Tuning an antibody against a dehydratase

The target is a Phycisphaerae beta-hydroxyacyl-ACP dehydratase, or possibly one domain of it: MKFALIDRVMELEPGRRIVAVKAVTLAEEYLAEHFPTFPVLPGVFMLECMTEAARWLVHASRNFMHSVVLLHSAKGVTYKSFVAPGQLLRVEVICRRLGEEGSDFSGAGFCGADEVVKGRFSLRHMTLASRSPTWAATDERIVDEARRRWSILYRGVSAVSGETVGSASGIG

The starting antibody Fv is: VH: EVQLQQSGAELVRAGSSVKMSCKASGYTFNNLTINWVKQRPGQGLEWIGYIAMYDGKAKYNEKFKGKTTLTVDKSSSTAYMQLRSLTSEDSAVYFCARLPPGDDEPRKWYWGQGTTLTVSS VL: DIQMTQTTSSLSASLGDRVTISCRASQDVDDFLNWYQQKPDGTVSLLIYYATRLFSGVPSRFSGSGSGTDYSLTISNLEQEDIATYFCQQDLKLNLTFGGGTKLEIK

In silico complex, binder last:
Amino acid sequence: MKFALIDRVMELEPGRRIVAVKAVTLAEEYLAEHFPTFPVLPGVFMLECMTEAARWLVHASRNFMHSVVLLHSAKGVTYKSFVAPGQLLRVEVICRRLGEEGSDFSGAGFCGADEVVKGRFSLRHMTLASRSPTWAATDERIVDEARRRWSILYRGVSAVSGETVGSASGIG
Amino acid sequence: EVQLQQSGAELVRAGSSVKMSCKASGYTFNNLTINWVKQRPGQGLEWIGYIAMYDGKAKYNEKFKGKTTLTVDKSSSTAYMQLRSLTSEDSAVYFCARLPPGDDEPRKWYWGQGTTLTVSS
Amino acid sequence: DIQMTQTTSSLSASLGDRVTISCRASQDVDDFLNWYQQKPDGTVSLLIYYATRLFSGVPSRFSGSGSGTDYSLTISNLEQEDIATYFCQQDLKLNLTFGGGTKLEIK
Repeated sequence: MKFALIDRVMELEPGRRIVAVKAVTLAEEYLAEHFPTFPVLPGVFMLECMTEAARWLVHASRNFMHSVVLLHSAKGVTYKSFVAPGQLLRVEVICRRLGEEGSDFSGAGFCGADEVVKGRFSLRHMTLASRSPTWAATDERIVDEARRRWSILYRGVSAVSGETVGSASGIG
Repeated sequence: EVQLQQSGAELVRAGSSVKMSCKASGYTFNNLTINWVKQRPGQGLEWIGYIAMYDGKAKYNEKFKGKTTLTVDKSSSTAYMQLRSLTSEDSAVYFCARLPPGDDEPRKWYWGQGTTLTVSS
Repeated sequence: DIQMTQTTSSLSASLGDRVTISCRASQDVDDFLNWYQQKPDGTVSLLIYYATRLFSGVPSRFSGSGSGTDYSLTISNLEQEDIATYFCQQDLKLNLTFGGGTKLEIK
């Protein structure tokens, strides 16, 4: 069982915005160990969901140029409500800056219409080869795995979207 | 330099359709998102919608959904906007633009030069 | 939609002046606020993004300030080339929306 990982990317505007979802399940290994009586998604893992969505936005926006995209800092993080098993956590991440070595974001998480978390955070972009050239092959393996995972998370067409490229319908 | 280059001015009759283009010159990116903005003479700016080169998905201002169709051709790095059932209210300058966020993007290609559309009765 | 209001539609100033242009949003835009310059020939360019960040190549006499619902563009030491119309724009939520513009003229 894995925890606090994005299950699907719903919307992508490269360089600017990503919307992703996490279905919170009772089978989450962390929930079973830490909150056996009141299994709820801890606030720190809501931040991790927003961070992971931002990491994917960076990868998609910069064509996987950096194998390592890590949370660098976070501030103003506010947890407004808990998220229980059976709920869908929707994270919306908006890019404030996208540079070569780092990026800045505002993020929010929702259950239905209710905002349950929000905050600002920064990611750092790097390669292992920048620390030592002997790690270049490891960088390639990490990027290859990220590309494979991405193809599962985002298909470019959503069943709930009414708008597609080159559609015969010119009217929404 | 990388620029957004728009097609030339159009003079068209009311009731017809027009299709205008916005070409990104220079390095081609899957991360390119093209916004379209309308400006009537002596008036402000009105957002029409955007389209992403990455997946060809568009989002529209509800006001323009029945009026406009946005498309892309990835092979030529060109976005298109079609306006249908033209009226005098459609006479305007239409801009394509990439709105920020990146610091590493070339500065001069954020806005196209605009395409002037004149609809005659 | 988030409404963007620039209450001053035109402004006259002298060369060398310090000019401030205001923009108000109908709700908090979390600093997702951009400023654009439209020259008399119709060309539009970015000046400020994310409320306070000067876009590369823009002269340092331009600056942005504000937070929440109230934002400002300041031009210090006004120059002839600054004759333009200035628009604010929020990009927090779709639909993206622009202020009505402030036309800057030289006395």

The site spans strands carrying Glu11, Glu13, Arg16, Ile94, Arg96 and Arg120, plus neighbouring loops and helices. Numbering is sequential along each chain, and residues without a heavy-chain or light-chain label belong to the target. All structures and outcomes here are computed rather than measured.

The first trial combines heavy-chain A52F and D55G with light-chain F32N, and is predicted to be very harmful to binding. No reliable pose emerges. Heavy-chain Asp55 had hydrogen-bonded to Tyr154 and light-chain Phe32 had covered Ile94, Arg96 and Ser106; either loss could matter, as could added bulk near Pro14.

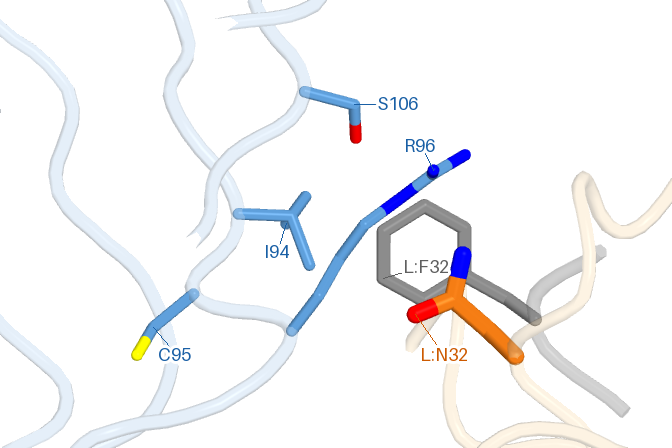
Light-chain F32N near Ile94, Arg96 and Ser106, with the old side chain gray, the new orange and the target blue. These views use one predicted model apiece and draw its polar contacts as dashes; the text counts only contacts that most of the models share.

With heavy-chain P101D and D104Y and light-chain F55K, there is reason to expect much weaker binding. The pose is again uncertain. Only heavy-chain Pro101 had substantial contacts, against Arg16 and Cys95, and aspartate would lack its rigid, nonpolar ring.

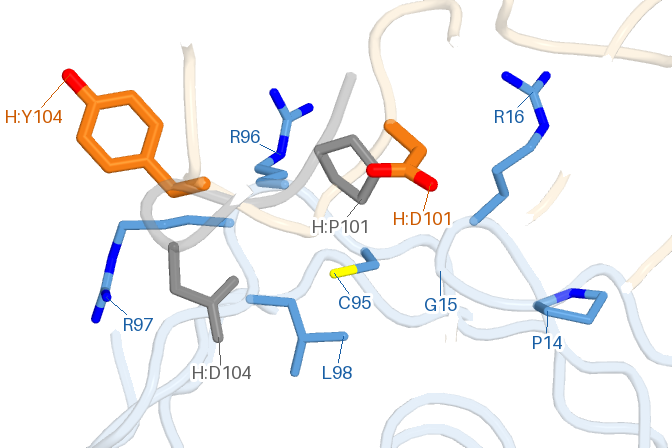
Heavy-chain P101D and D104Y near Arg16, Cys95 and Leu98.

With heavy-chain K57Y alone, the binder is predicted to fall far behind the running best. The lysine had rested against Gly156. Perhaps an aromatic ring fits poorly there, but there is no dependable pose to tell.

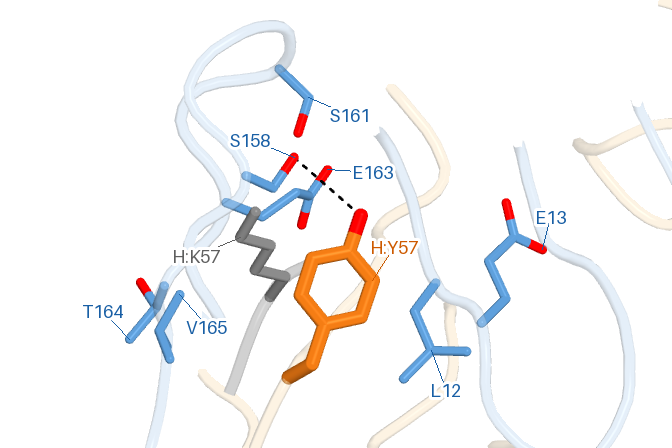
Heavy-chain K57Y near Leu12, Glu13 and Val165.

When heavy-chain D104Y and light-chain R53K are applied, predicted binding weakens sharply. No convincing pose forms. Heavy-chain Asp104 had grazed Leu98, while light-chain Arg53 had paired with the target's own Asp104. Two poor results now share the tyrosine, though neither isolates it.

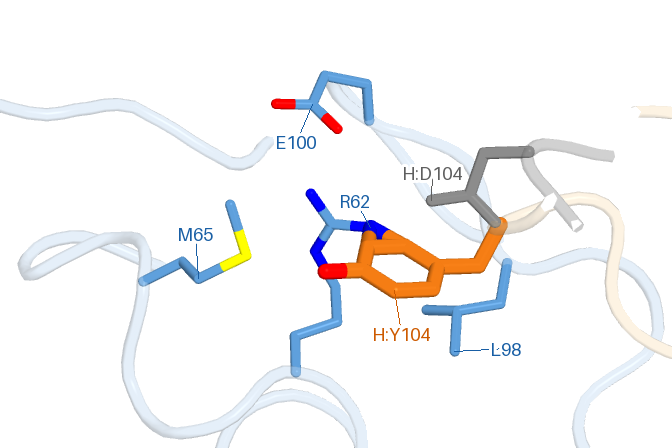
Heavy-chain D104Y near Arg62, Met65 and Leu98.

Light-chain F32I is predicted to benefit binding, and becomes the running best. Isoleucine keeps the packing on Ile94 but leaves Arg96 and Ser106. The pose shifts, adding hydrogen bonds from the heavy-chain Leu99 backbone to Arg16 and the light-chain Asp30 backbone to Arg96. A smaller hydrophobic side chain may let the loops settle better.

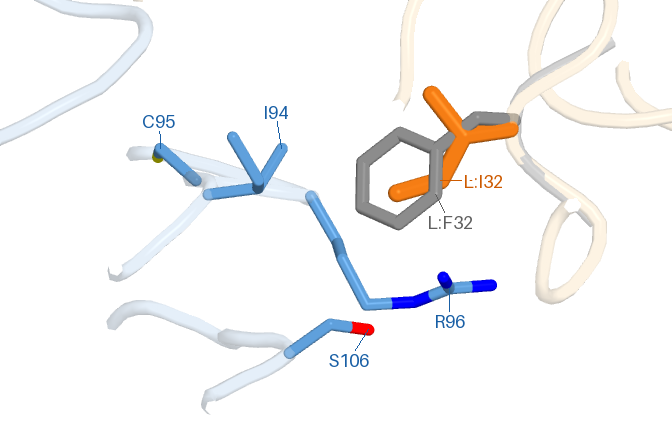
Light-chain F32I near Ile94, Arg96 and Ser106.

Light-chain D28E and D31L together are expected to make binding weaker. Position 28 loses its faint contact with Lys118, and leucine cannot replace the salt bridge from light-chain Asp31 to Arg120. Light-chain Asp30 also loses backbone hydrogen bonds as the pose moves. This basic patch seems to suit aspartates.

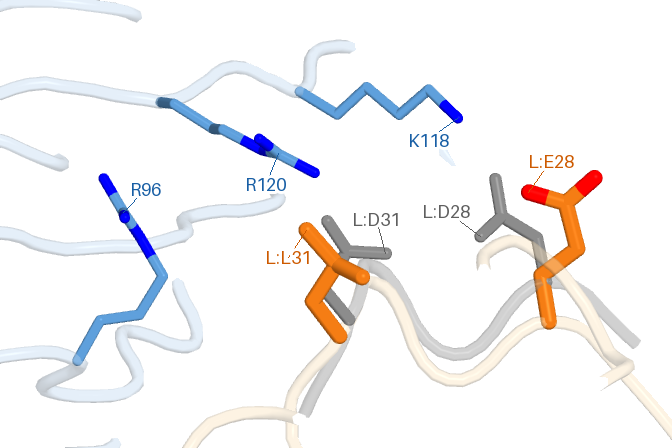
Light-chain D31L and D28E near Arg96, Lys118 and Arg120.

With heavy-chain D55E and P100L, the binder should track the running best closely in predicted affinity. The longer acid loses the hydrogen bond to Tyr154, and leucine packs against Arg16 where proline's backbone had bonded to it. The new packing may offset the losses. Neither substitution is kept.

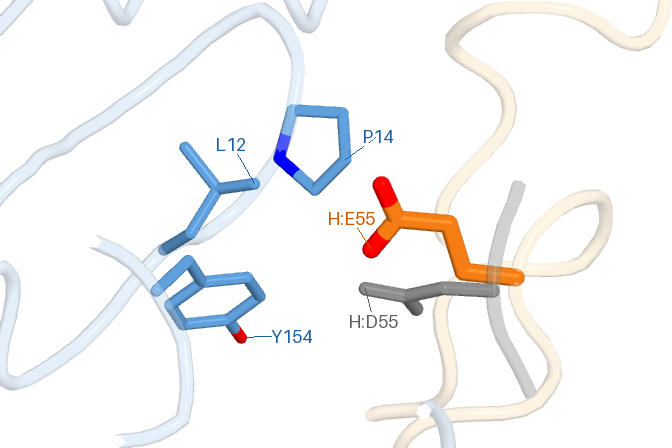
Heavy-chain D55E near Leu12, Pro14 and Tyr154, with the old binder overlaid on the new pose.

When heavy-chain E105P and W109H and light-chain K93R are applied, modelled binding strengthens, and all three carry forward. Arginine retains the lysine's salt bridge to Glu92 and adds packing on Phe110, which suits its flat guanidinium group. The heavy-chain positions make no lasting target contact, but could contribute through loop shape.

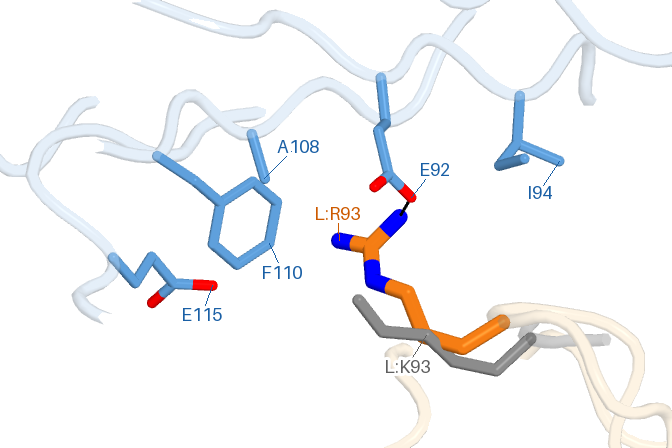
Light-chain K93R near Glu92 and Phe110.

Heavy-chain L99P with light-chain D31W is predicted to do severe harm. Tryptophan lies against Arg120 but forfeits the salt bridge, while heavy-chain positions 99 and 100 both lose backbone hydrogen bonds to Arg16. Packing appears a poor exchange for these polar links.

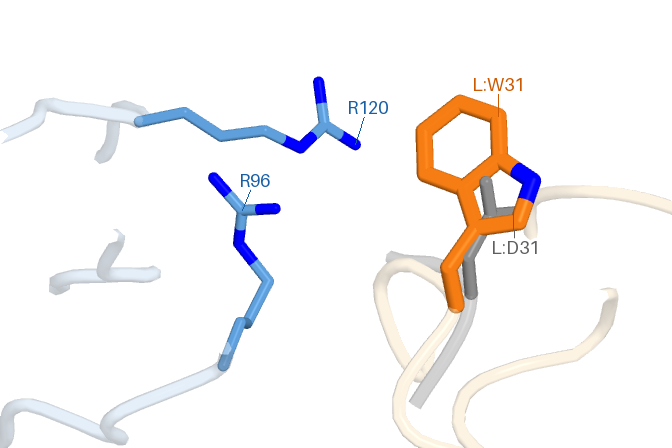
Light-chain D31W near Arg96 and Arg120.

Heavy-chain R107S and light-chain R53K are expected to make binding neither stronger nor weaker, and are set aside. Heavy-chain position 107 has no steady contact either way. Light-chain Arg53 had bonded to the Arg96 backbone while sitting near its positive charge, so lysine may shed an attraction and a repulsion together.

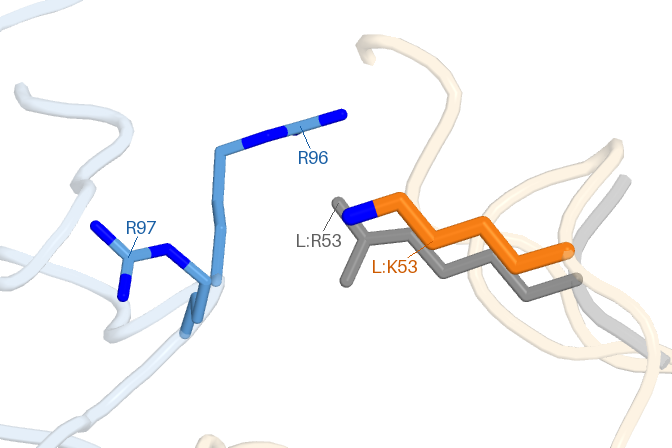
Light-chain R53K near Arg96 and Arg97.

Given heavy-chain G102Q and D103R, the binder is predicted to underperform the running best. Glycine had made backbone hydrogen bonds with Arg97 and Leu98; glutamine keeps only the second, though it packs on Arg16 and Cys95. Position 103 still just brushes Leu98. Lost flexibility or extra positive charge near the target's arginines could be responsible.

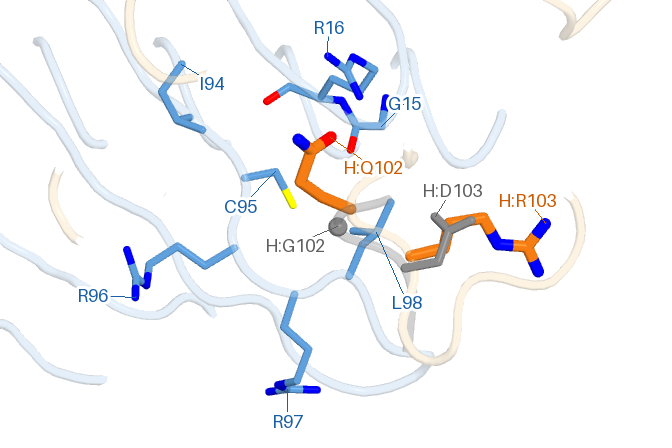
Heavy-chain G102Q and D103R near Arg16, Arg97 and Leu98.

When heavy-chain N35T is applied, predicted binding persists essentially unchanged. Asparagine only skimmed Glu13 and threonine makes no steady contact, so little seems at stake. The asparagine stays.

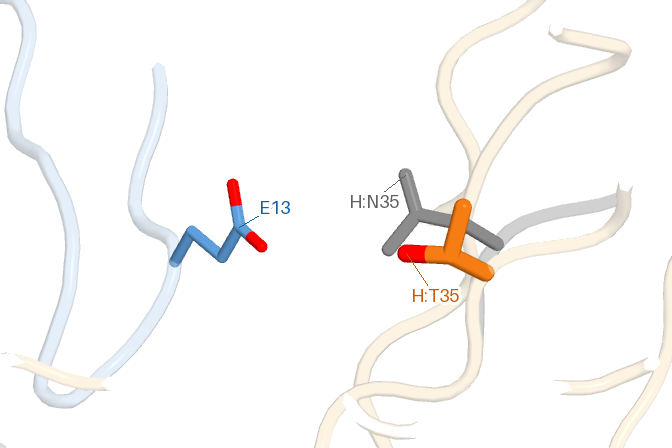
Heavy-chain N35T near Glu13.

Heavy-chain Y54K with light-chain D30H is computed to harm binding. The tyrosine had nestled against Leu12, Pro14 and Tyr154 and hydrogen-bonded to Trp150; the aspartate had engaged Arg96, Ser106 and Arg120. In a shifted pose, lysine bonds to Ala60 and Asn63 and histidine to Glu115, apparently too little to replace two well-connected anchors.

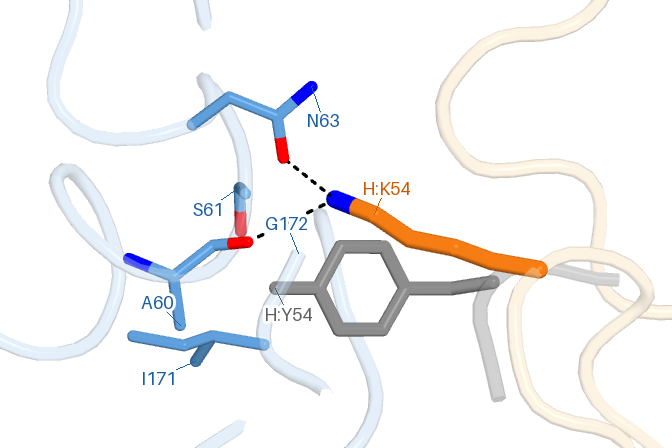
Heavy-chain Y54K near Ala60, Ser61 and Asn63, with the old binder overlaid on the new pose.

For heavy-chain D104A with light-chain Y50F, there is reason to expect stronger binding, and both join the running best. Alanine gives up a salt bridge to Arg97 and a backbone bond with Leu98. Phenylalanine still packs on Arg96 but lacks the hydroxyl that bonded to Cys95. Heavy-chain Tyr50 gains a hydrogen bond to Arg17, while light-chain Asp91 loses its links there. These contacts do not readily explain the gain.

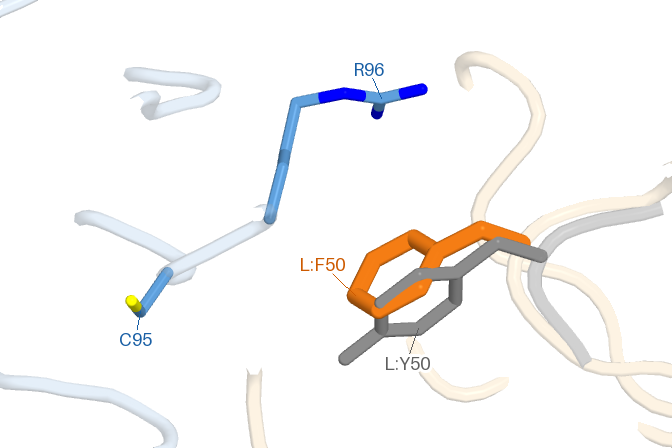
Light-chain Y50F near Cys95 and Arg96.

With heavy-chain N31D and light-chain R53E, the binder is predicted to trail the running best badly. Aspartate lacks the amide donor that probably bonded to the Ser61 backbone, and that bond disappears. Glutamate looks complementary to Arg96, yet makes no steady contact and loses the bond to its backbone. The pose shifts too.

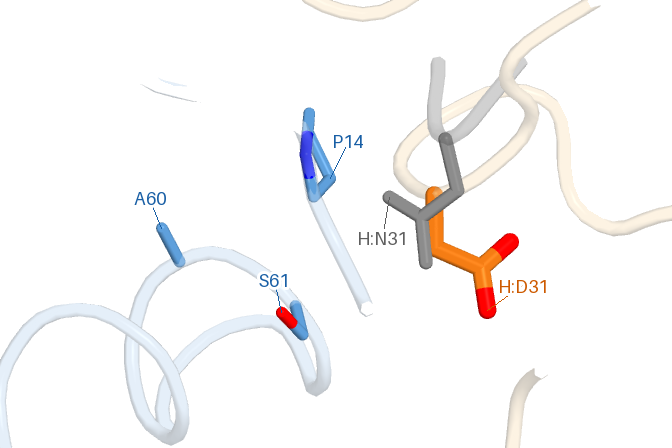
Heavy-chain N31D near Pro14, Ala60 and Ser61.

When heavy-chain T33V and light-chain R53K are applied, modelled binding weakens greatly. Valine still packs on Glu13, lysine loses the Arg96 backbone bond, and the pose moves. Since R53K was tolerated once, losing a hydroxyl beside charged Glu13 is a suspect, but both the accompanying substitution and the running best differed then.

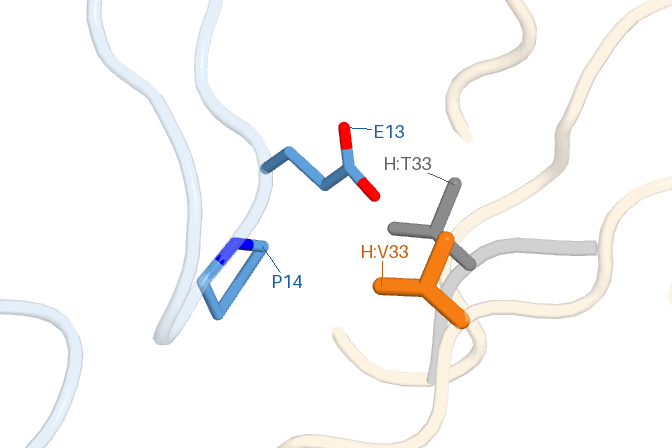
Heavy-chain T33V near Glu13 and Pro14.

The best design overall carries heavy-chain D104A, E105P and W109H and light-chain F32I, Y50F and K93R. It has a confidently modelled interface and is predicted to bind far better than the start: VH: EVQLQQSGAELVRAGSSVKMSCKASGYTFNNLTINWVKQRPGQGLEWIGYIAMYDGKAKYNEKFKGKTTLTVDKSSSTAYMQLRSLTSEDSAVYFCARLPPGDAPPRKHYWGQGTTLTVSS VL: DIQMTQTTSSLSASLGDRVTISCRASQDVDDILNWYQQKPDGTVSLLIYFATRLFSGVPSRFSGSGSGTDYSLTISNLEQEDIATYFCQQDLRLNLTFGGGTKLEIK

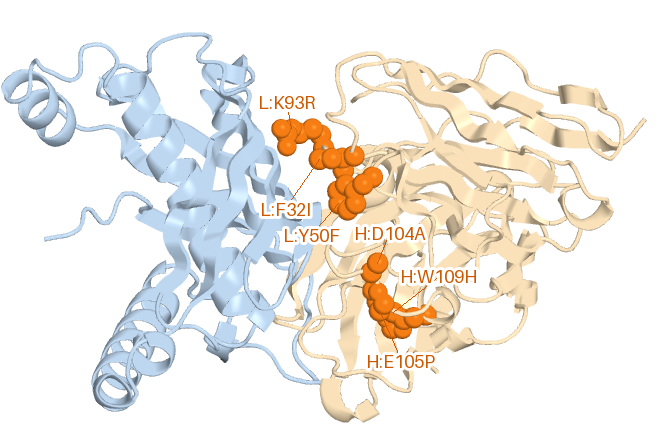
The final complex, with the target pale blue, the binder pale orange and substituted side chains as orange spheres.

On the light chain, the predictions favor aspartates at 30 and 31 facing Arg120 and at 91 facing Arg16. They also favor a compact hydrophobe at 32 against Ile94, phenylalanine at 50 against Arg96, and arginine at 93 spanning Glu92 and Phe110. On the heavy chain, they favor Tyr54 among Leu12, Pro14, Trp150 and Tyr154, Lys59 paired with Glu11, polar Asn31 and Thr33 beside Ser61 and Glu13, and the native 99–102 loop along Gly15 and Arg16.

The predictions argue against tyrosine at heavy-chain 57. More tentatively, since the substitutions came in groups, they disfavor tyrosine at heavy-chain 104, glutamate at light-chain 53, and removing the acids that face Arg120.